# Worked Problems in Binder Design: the HIRAN Domain-Containing Protein of Amphimedon queenslandica

Target, HIRAN domain-containing protein: MATSASSSTMSEFSVQSYIRGYHAYMHMWEPFVGEQIQLKKEPDNPHDRFSVAVEKNGLIVGHIPYNLAPTVSAFLSRPRNSGVAEVTGSKVNRGAGYGLEIPCTYKFYGPKPYIDKLKTIFSNLNCDGVL

Starting binder, an 83-residue minibinder: MIELEDLEDEVDRELYRELERFIEEIEDEEMKAFYRYIGLRYLEELRREREREGISDEEYRRRFRRFLRALEKNYRLVKDLSE

Backbone model:
Amino acid sequence: MATSASSSTMSEFSVQSYIRGYHAYMHMWEPFVGEQIQLKKEPDNPHDRFSVAVEKNGLIVGHIPYNLAPTVSAFLSRPRNSGVAEVTGSKVNRGAGYGLEIPCTYKFYGPKPYIDKLKTIFSNLNCDGVL
Amino acid sequence: MIELEDLEDEVDRELYRELERFIEEIEDEEMKAFYRYIGLRYLEELRREREREGISDEEYRRRFRRFLRALEKNYRLVKDLSE
Repeated sequence: MATSASSSTMSEFSVQSYIRGYHAYMHMWEPFVGEQIQLKKEPDNPHDRFSVAVEKNGLIVGHIPYNLAPTVSAFLSRPRNSGVAEVTGSKVNRGAGYGLEIPCTYKFYGPKPYIDKLKTIFSNLNCDGVL
Repeated sequence: MIELEDLEDEVDRELYRELERFIEEIEDEEMKAFYRYIGLRYLEELRREREREGISDEEYRRRFRRFLRALEKNYRLVKDLSE
């Protein structure tokens, strides 16, 4: 029988979303479906301390949406937690004033207790209109 | 952004003050700014819905207070995650 030891094992969680700001970086980067790009906190960002960049080869190529930033930044503050953006489609303009965005799945990895907290946060945010 | 002094309706002012009391408990200034933004956006969306659909004062209070409890829970979970 499996024991509760699995609660300390690495787990994962994914959410469908977008990489924002692509219009500023389209000359530097042409995304392809399945491409995984690293997430990196920007604690020194003067406009938003919780900002999380999408970073390829040391260069910023976009950002996660503002509504997700505090949650993802908090998650990534833990030593064993990490995340990537995985491209799921071609660039789009959804007409909401965000310019060009890249559809993606944000994938998060970490110990199960932290992943479970992340799942709860995203569930609460979506269900109660917070996001 | 909605300000208290711009609100004429007494229920609007009541609910704004309830949001403000929660926001005042938040120590981190950028976390405070985030939750204020989310809270005020929801209040404005609910105010528009109330005008459109004729929601009673009691139902308006009930919906906003449910949202506010969820927002408080969200804040505690995010804070716990960062610690």

The target surface in question joins two helical stretches, Tyr66 to Ser77 and Tyr114 to Asp128, to loops holding Asp48, Arg49, Phe50, Arg78, Tyr98 and Val130. It mixes greasy patches with charged residues of both signs. The binder faces it with helix 2, helix 3 and the loop residues beside them.

Structures and outcomes here are all computed: a prediction model scores each interface, and no experiment has confirmed any effect. Every mutation is in the binder. Each candidate is built on the running best, which is replaced only when a candidate is predicted to bind better.

## 1. R41L

Problem: Arg41, on helix 2, makes no steady contact with the target. What happens when leucine replaces it?

Solution: Predicted affinity falls, and the starting design remains the running best. Leu41 finds no steady contact either. Elsewhere, Asp28 loses its salt bridge with target Arg49, and Leu81 its backbone hydrogen bond to target Arg78. The mutation removes a positive charge, but the contacts at position 41 don't explain the drop.

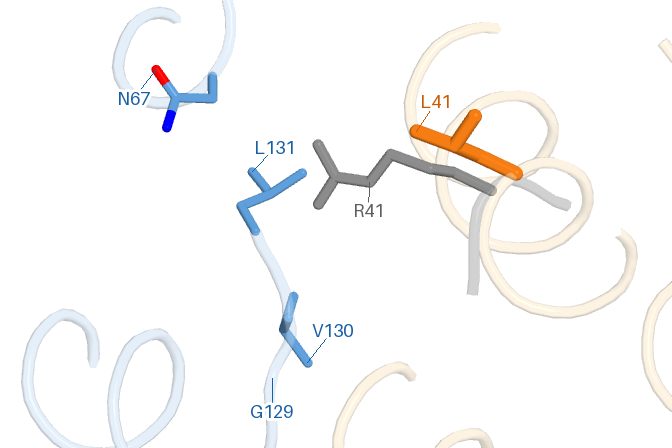
R41L, with the old side chain in gray, the new one in orange and target residues Asn67, Gly129, Val130 and Leu131 in blue. Dashes in these pictures mark polar contacts in a single prediction; some don't hold up in repeat predictions, and the text doesn't count them.

## 2. N74D and D80N

Problem: On helix 3, Asn74 rests against target Leu125, and Asp80 forms a salt bridge with target Lys117. How does the pair of mutations N74D and D80N fare?

Solution: The pair is expected to reduce affinity greatly, so the running best stands. The model settles on no clear binding arrangement. A likely reason is charge: one mutation puts a negative charge beside a greasy leucine, while the other removes one facing a lysine. The two effects can't be separated.

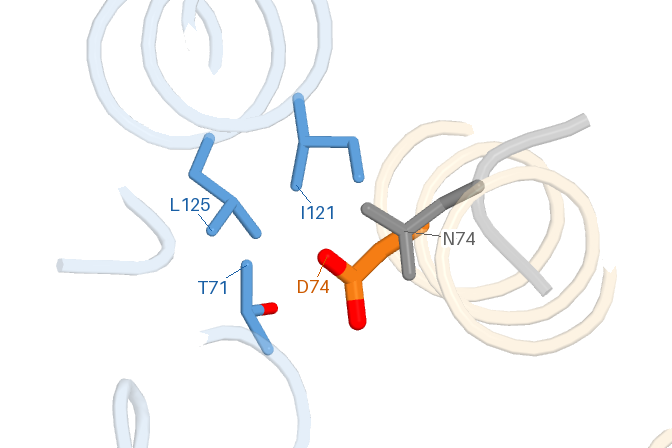
N74D, shown with target residues Thr71, Ile121 and Leu125.

## 3. E30D and V78A

Problem: Glu30, on helix 2, contacts target Arg49 and forms a salt bridge with it. Val78, on helix 3, sits against target Thr71 and Ile121. Can both side chains be shortened, as E30D and V78A?

Solution: Predicted affinity falls a long way, and the candidate is set aside. No reliable pose emerges, so new contacts can't be read. Both replacements are smaller, which may leave gaps, but the pair doesn't show which one matters more.

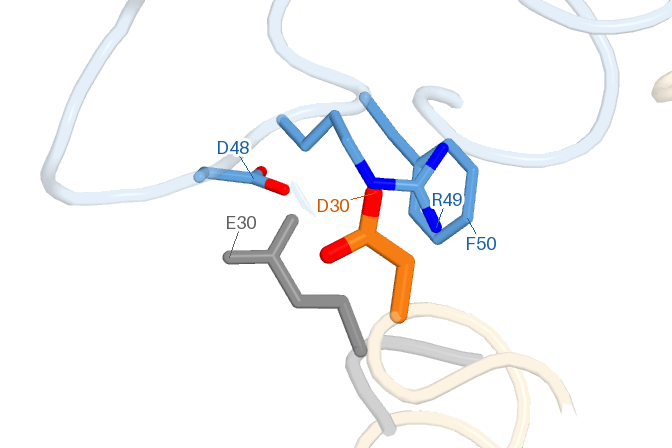
E30D, laid onto the earlier design's pose, with target residues Asp48, Arg49 and Phe50.

## 4. E45K and N74M

Problem: Glu45, on helix 2, has no steady target contact, while Asn74 still lies against target Leu125. What do E45K and N74M do together?

Solution: Together they are expected to enhance affinity, and this candidate becomes the running best. Lys45 makes no steady contact in this model, and Met74 keeps the contact with Leu125. Methionine is probably the better match for a greasy neighbor, though the credit can't be divided between the two mutations.

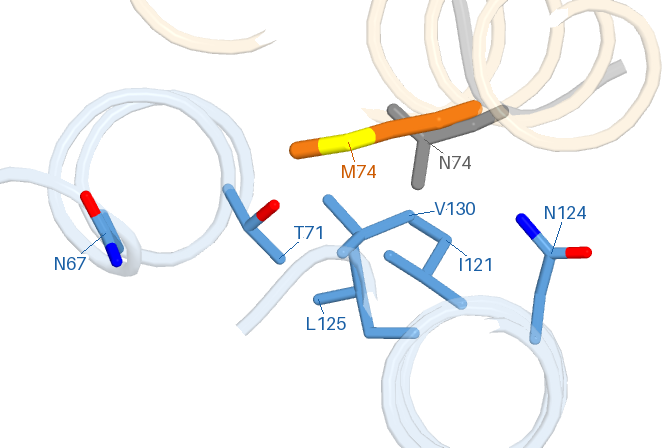
N74M, shown with target residues Asn67, Thr71, Ile121, Asn124, Leu125 and Val130.

## 5. M31I and L81G

Problem: Met31, on helix 2, packs against target Phe50. Leu81, near the end of helix 3, lies among target Ala74, Phe75, Tyr114 and Lys117. What follows from M31I and L81G?

Solution: A large drop in predicted affinity follows, and the running best is kept. The predicted complex loses its definition. Glycine has no side chain to fill the space leucine occupied, which probably contributes; the share due to M31I is unknown.

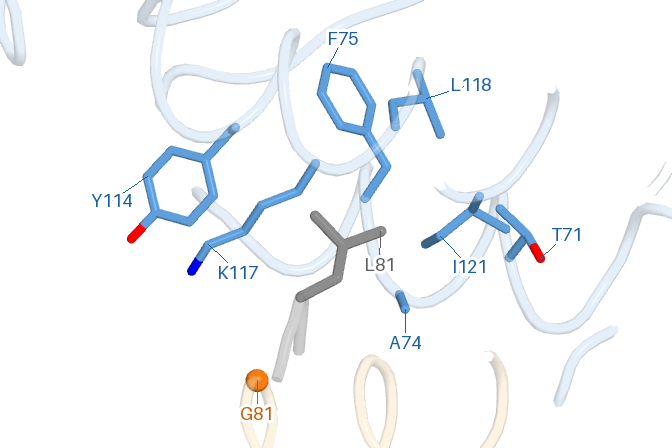
L81G, laid onto the earlier design's pose, with target residues Thr71, Ala74, Phe75, Tyr114, Lys117, Leu118 and Ile121.

## 6. L71Y and L81F

Problem: Leu71, on helix 3, only grazes target Val130, whereas Leu81 fills the pocket just described. Do larger aromatic side chains, L71Y and L81F, suit these places?

Solution: This candidate too is expected to reduce affinity greatly, and it is not carried forward. Again the model offers no trustworthy pose. Added bulk may be hard to fit at one or both positions, but the combination doesn't say which.

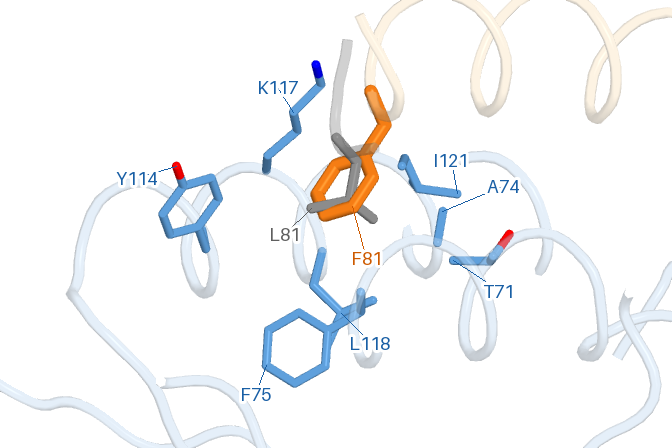
L81F, shown with target residues Thr71, Ala74, Phe75, Tyr114, Lys117, Leu118 and Ile121.

## 7. F34H and Y42F

Problem: Phe34, on helix 2, packs against target Tyr66, Asn67 and Pro70. Tyr42, further along, lightly touches target Asp128. What is the effect of F34H with Y42F?

Solution: Predicted affinity rises, giving a new running best. His34 hydrogen-bonds to target Asp48 and to the backbone of target Tyr66, while packing on Asp48, Phe50, Tyr66 and Pro70. Phe42 has no steady contact here. Histidine probably helps by being both aromatic and polar, although Y42F comes along untested on its own.

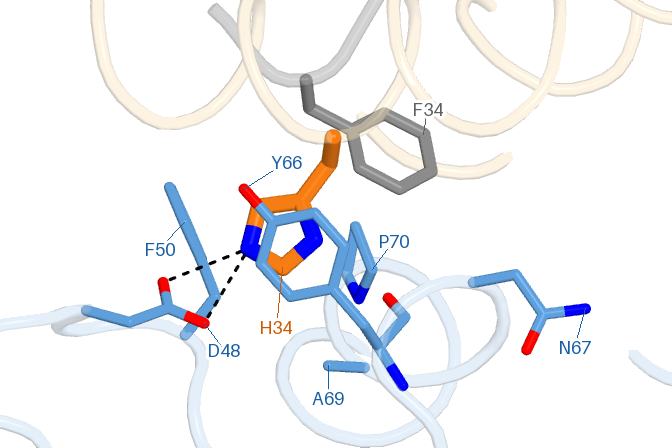
F34H, shown with target residues Asp48, Phe50, Tyr66, Asn67, Ala69 and Pro70.

## 8. K73Y and S82A

Problem: Lys73, on helix 3, brushes target Thr120 and Asn124. Ser82, at the helix end, rests on target Ala74. What do K73Y and S82A change?

Solution: Predicted affinity stays about the same, and the running best is retained. Tyr73 now packs on Thr120, and Ala82 keeps its contact with Ala74. Small gains around Glu30 and Met74 accompany the loss of Phe67's contact with target Leu125, so gains and losses may roughly cancel.

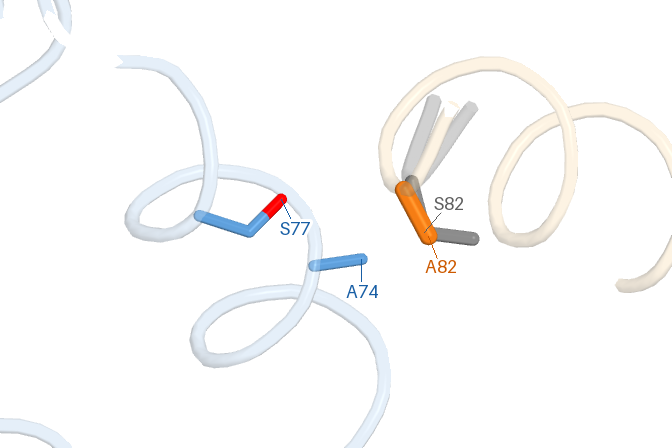
S82A, shown with target residues Ala74 and Ser77.

## 9. D80P and E83L

Problem: Asp80 holds its salt bridge with target Lys117, and the backbone of Glu83, in the final loop, hydrogen-bonds to target Arg78. How does the candidate with D80P and E83L score?

Solution: Its predicted affinity falls steeply; the running best is unchanged. Pro80 gains a backbone hydrogen bond to Arg78, but Leu83 loses its own, and Leu81 no longer packs on target Phe75. Both mutations also remove negative charge near Arg78 and Lys117, a plausible cause.

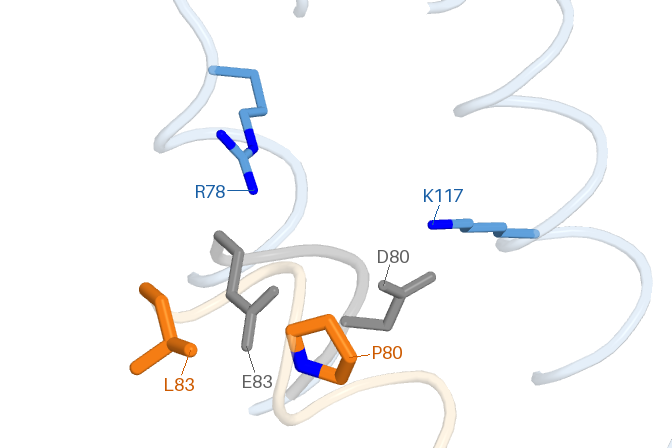
D80P and E83L, shown with target residues Arg78 and Lys117.

## 10. E30D and H34Y

Problem: Glu30 now has a salt bridge with target Arg49 and a contact with target Phe50, but its negative charge lies close to target Asp48. His34 makes the two hydrogen bonds described earlier. What do E30D and H34Y bring?

Solution: They are expected to reduce affinity by a large margin, so neither is kept. Asp30 preserves the salt bridge and the Phe50 contact. Tyr34 keeps the bond to Asp48 and adds target Ala69, but loses the one to Tyr66's backbone. That lost bond may matter, yet so many surviving contacts leave the size of the fall largely unexplained.

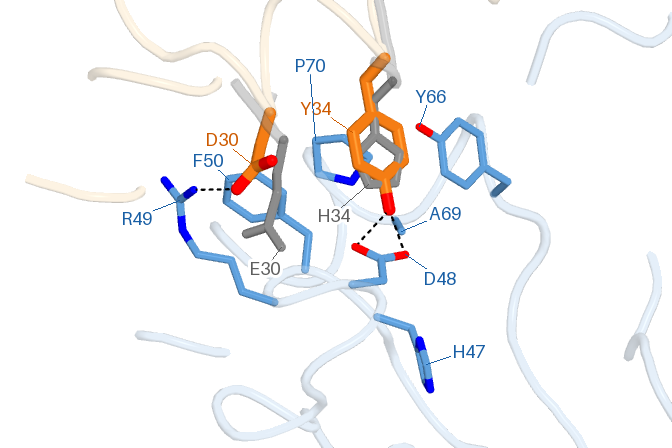
H34Y and E30D, shown with target residues His47, Asp48, Arg49, Phe50, Tyr66, Ala69 and Pro70.

## 11. H34I and A70Y

Problem: His34 is in play again, with its bonds to target Asp48 and the backbone of Tyr66. Ala70, on helix 3, packs on target Asn124 and Leu125. Do H34I and A70Y serve as well?

Solution: No: predicted affinity drops far below that of the running best, which stays. Ile34 still packs on Phe50, Tyr66 and Pro70, but both hydrogen bonds go. Tyr70 merely grazes the residues alanine packed on. Isoleucine's lack of polarity is a likely factor, with A70Y possibly adding to the harm.

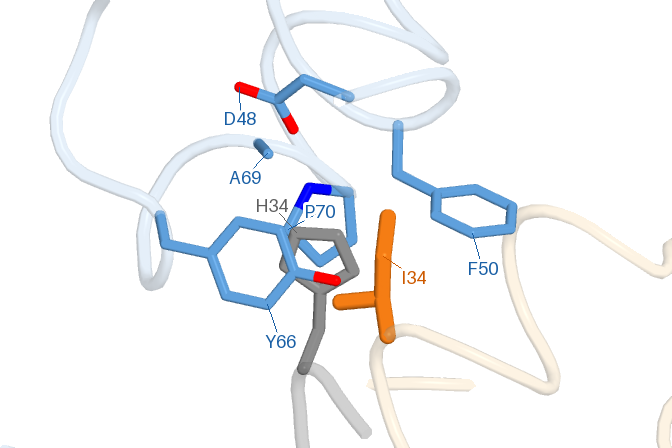
H34I, shown with target residues Asp48, Phe50, Tyr66, Ala69 and Pro70.

## 12. L71V and D80P

Problem: Leu71 only skims target Leu125, and Asp80 pairs with target Lys117. What becomes of affinity with L71V and D80P?

Solution: A severe fall is predicted, leaving the running best in place. Val71 skims Val130 instead, and Pro80 scarcely meets Lys117. Proline can't replace aspartate's charge, a probable part of the loss, while helix 2 also gives up contacts with target Pro70 and Asn67.

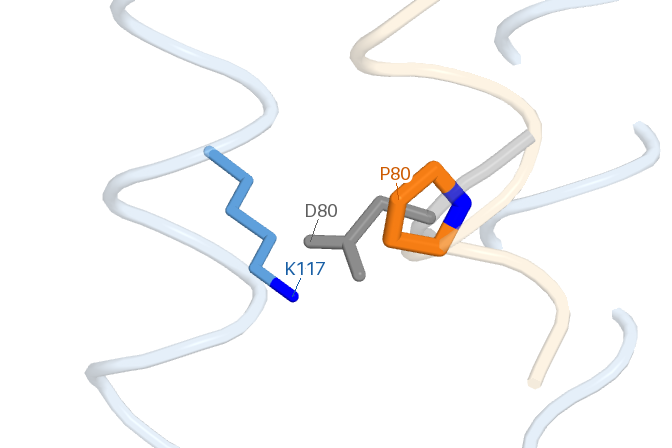
D80P, shown with target residue Lys117.

## 13. D28N and A33P

Problem: Asp28, in the loop before helix 2, has a salt bridge with target Arg49 and packs on target Phe50. Ala33 lightly touches target Tyr66. What happens with D28N and A33P?

Solution: Essentially no change in predicted affinity, so the running best carries on. Asn28 loses the salt bridge and only grazes Phe50; Pro33 touches Tyr66 as lightly as before. The lost charge pair seems to count for little here, or something else offsets it.

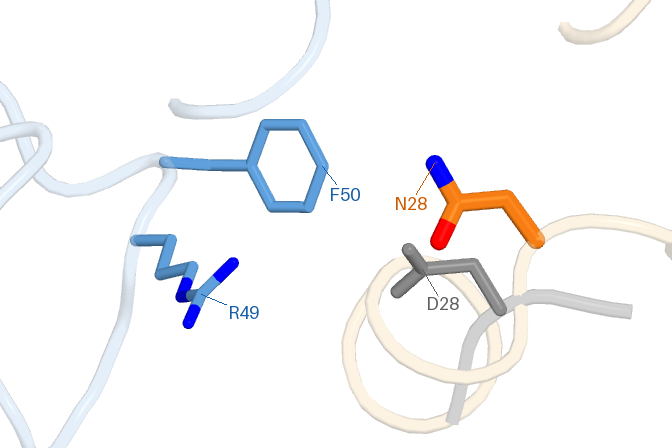
D28N, shown with target residues Arg49 and Phe50.

## 14. E30G and D80Y

Problem: Glu30 pairs with target Arg49 and packs on Phe50, with target Asp48 uncomfortably close. Asp80 pairs with target Lys117. How do E30G and D80Y perform?

Solution: The candidate is expected to reduce affinity, and the running best holds. Gly30 barely reaches Phe50. Tyr80 packs on target Tyr114 and Lys117 and gains a backbone hydrogen bond to Arg78. Glycine's missing side chain probably costs more than the tyrosine returns.

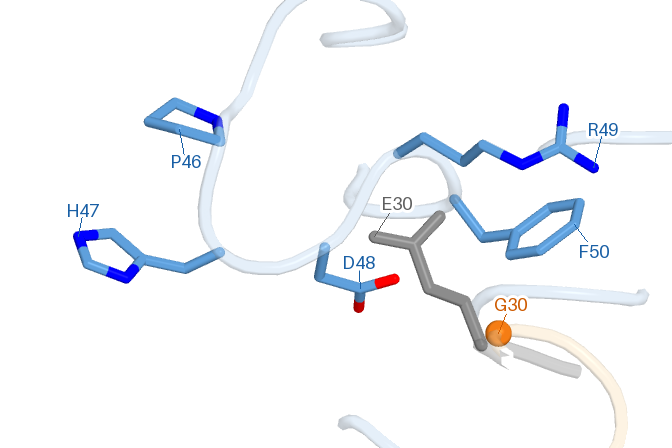
E30G, shown with target residues Pro46, His47, Asp48, Arg49 and Phe50.

## 15. E30N

Problem: The same Glu30, with the same contacts, is now mutated alone. What does E30N do?

Solution: Predicted affinity rises, and the candidate becomes the running best. Asn30 hydrogen-bonds to Asp48 and to the backbone of Arg49, and still packs on Phe50. The salt bridge is gone, but so is the like charge beside Asp48, which is the likely reason for the gain.

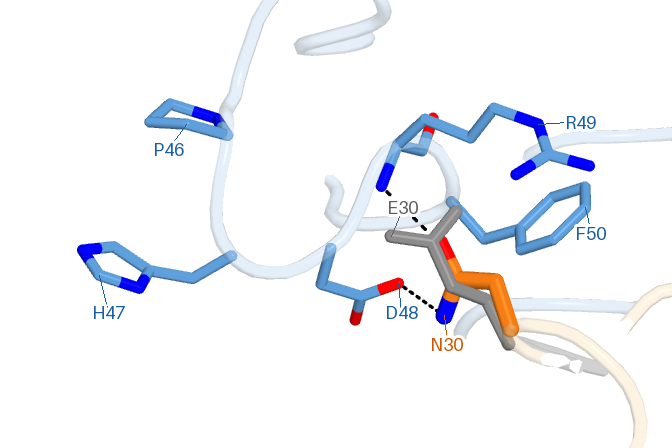
E30N, shown with target residues Pro46, His47, Asp48, Arg49 and Phe50.

## 16. V78I

Problem: Val78 packs on target Thr71. Does the slightly larger isoleucine, V78I, fit there?

Solution: It is expected to reduce affinity greatly, so valine stays. Ile78 packs on Thr71 and also Ala74, yet Asn30 loses its hydrogen bond to Asp48, and Glu83 its backbone bond to Arg78. The extra bulk may disturb the fit elsewhere.

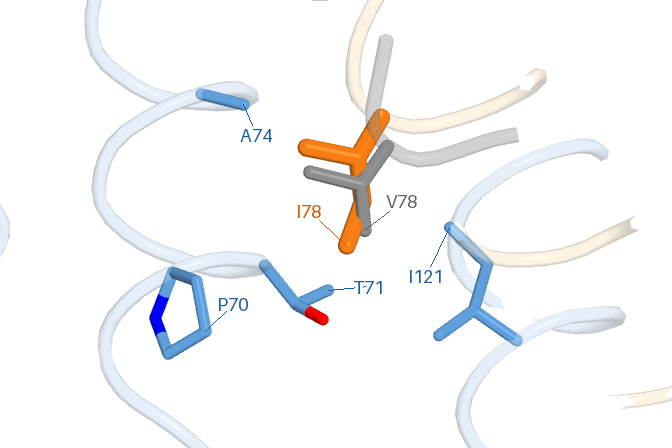
V78I, shown with target residues Pro70, Thr71, Ala74 and Ile121.

## 17. L77Q and V78I

Problem: Leu77, on helix 3, packs on target Thr120 and Ile121; Val78 is next to it. What if L77Q accompanies V78I?

Solution: Predicted affinity again falls far, and the running best survives. Gln77 keeps Ile121 and hydrogen-bonds to target Asn124, but leaves Thr120. Ile78 touches Pro70, Thr71 and Ile121. Since V78I alone is already costly, the part played by glutamine stays uncertain.

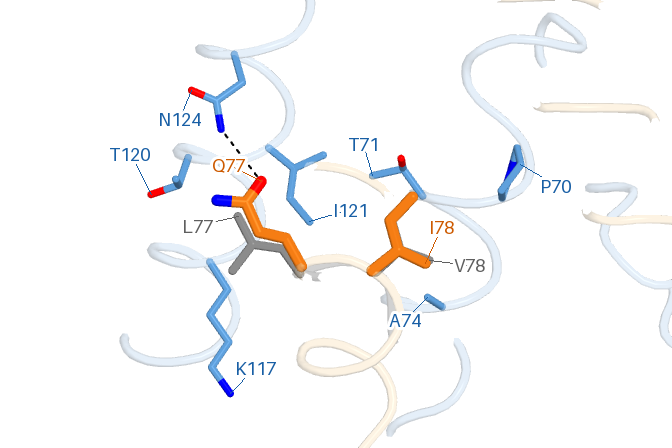
V78I and L77Q, shown with target residues Pro70, Thr71, Ala74, Lys117, Thr120, Ile121 and Asn124.

## 18. H34F and I38M

Problem: His34 bonds to target Asp48 and the backbone of Tyr66, while Ile38, one turn along helix 2, packs on target Asn67. What do H34F and I38M give?

Solution: Predicted affinity falls, and neither mutation is kept. Phe34 packs on Tyr66, Asn67 and Pro70 without any hydrogen bond, and Asn30 loses both of its own. Met38 keeps Asn67 and adds Val130. Losing histidine's polarity is the likelier cause, though I38M is not isolated.

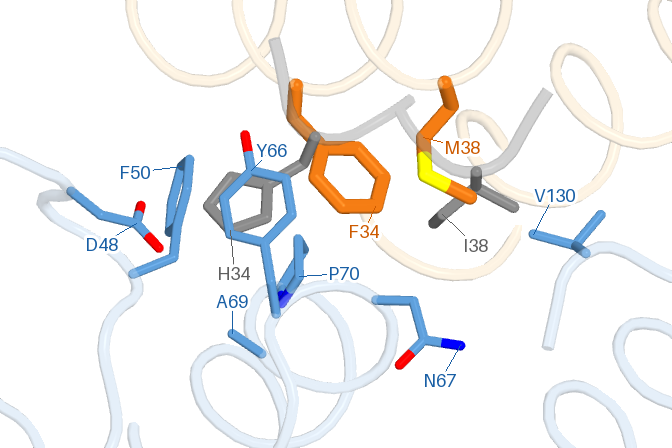
H34F and I38M, shown with target residues Asp48, Phe50, Tyr66, Asn67, Ala69, Pro70 and Val130.

## The final design

The overall best is the E30N candidate, which also carries F34H, Y42F, E45K and N74M. Its predicted affinity is far above that of the starting design.

Final binder: MIELEDLEDEVDRELYRELERFIEEIEDENMKAHYRYIGLRFLEKLRREREREGISDEEYRRRFRRFLRALEKMYRLVKDLSE

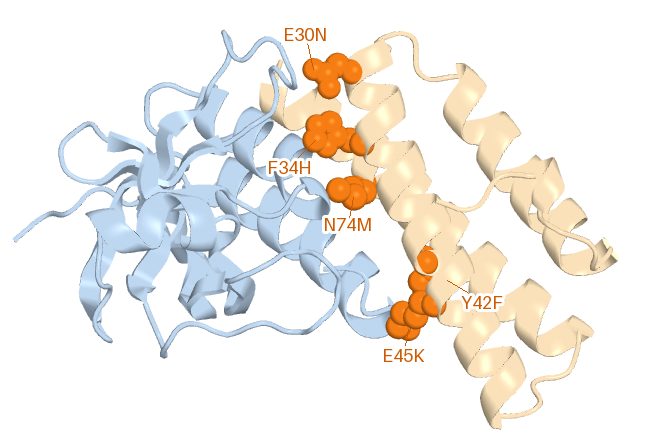
The whole final complex, with the target in pale blue, the binder in pale orange and the side chains that differ from the start as orange spheres.

## What this target wants from a binder

The predictions favor polar side chains without negative charge near target Asp48. At position 30, asparagine is the clearest lesson, because it is tested alone; aspartate and glycine appear only in losing pairs. At position 34, histidine combines packing with hydrogen bonds. Phenylalanine, tyrosine and isoleucine all score lower there, though always alongside another mutation.

Helix 3 needs greasy side chains that fit closely. Valine suits position 78: isoleucine alone is costly, and alanine fails in a pair. Leucine at 81 fills its pocket, and candidates with glycine or phenylalanine there do badly. Methionine at 74 suits target Leu125, with its credit shared with Lys45, which in the final model hydrogen-bonds to the backbone of Asp128.

Near target Lys117, keeping Asp80 is the safer choice, since every candidate that replaces it scores worse, always with a partner mutation. Arg41 is also worth keeping; in the final model it hydrogen-bonds to target Tyr98. Positions 28, 33, 73 and 82 look more forgiving in the pairs tried. The things to avoid are negative charge close to Asp48, lost side chains at packed positions, and extra bulk at position 78.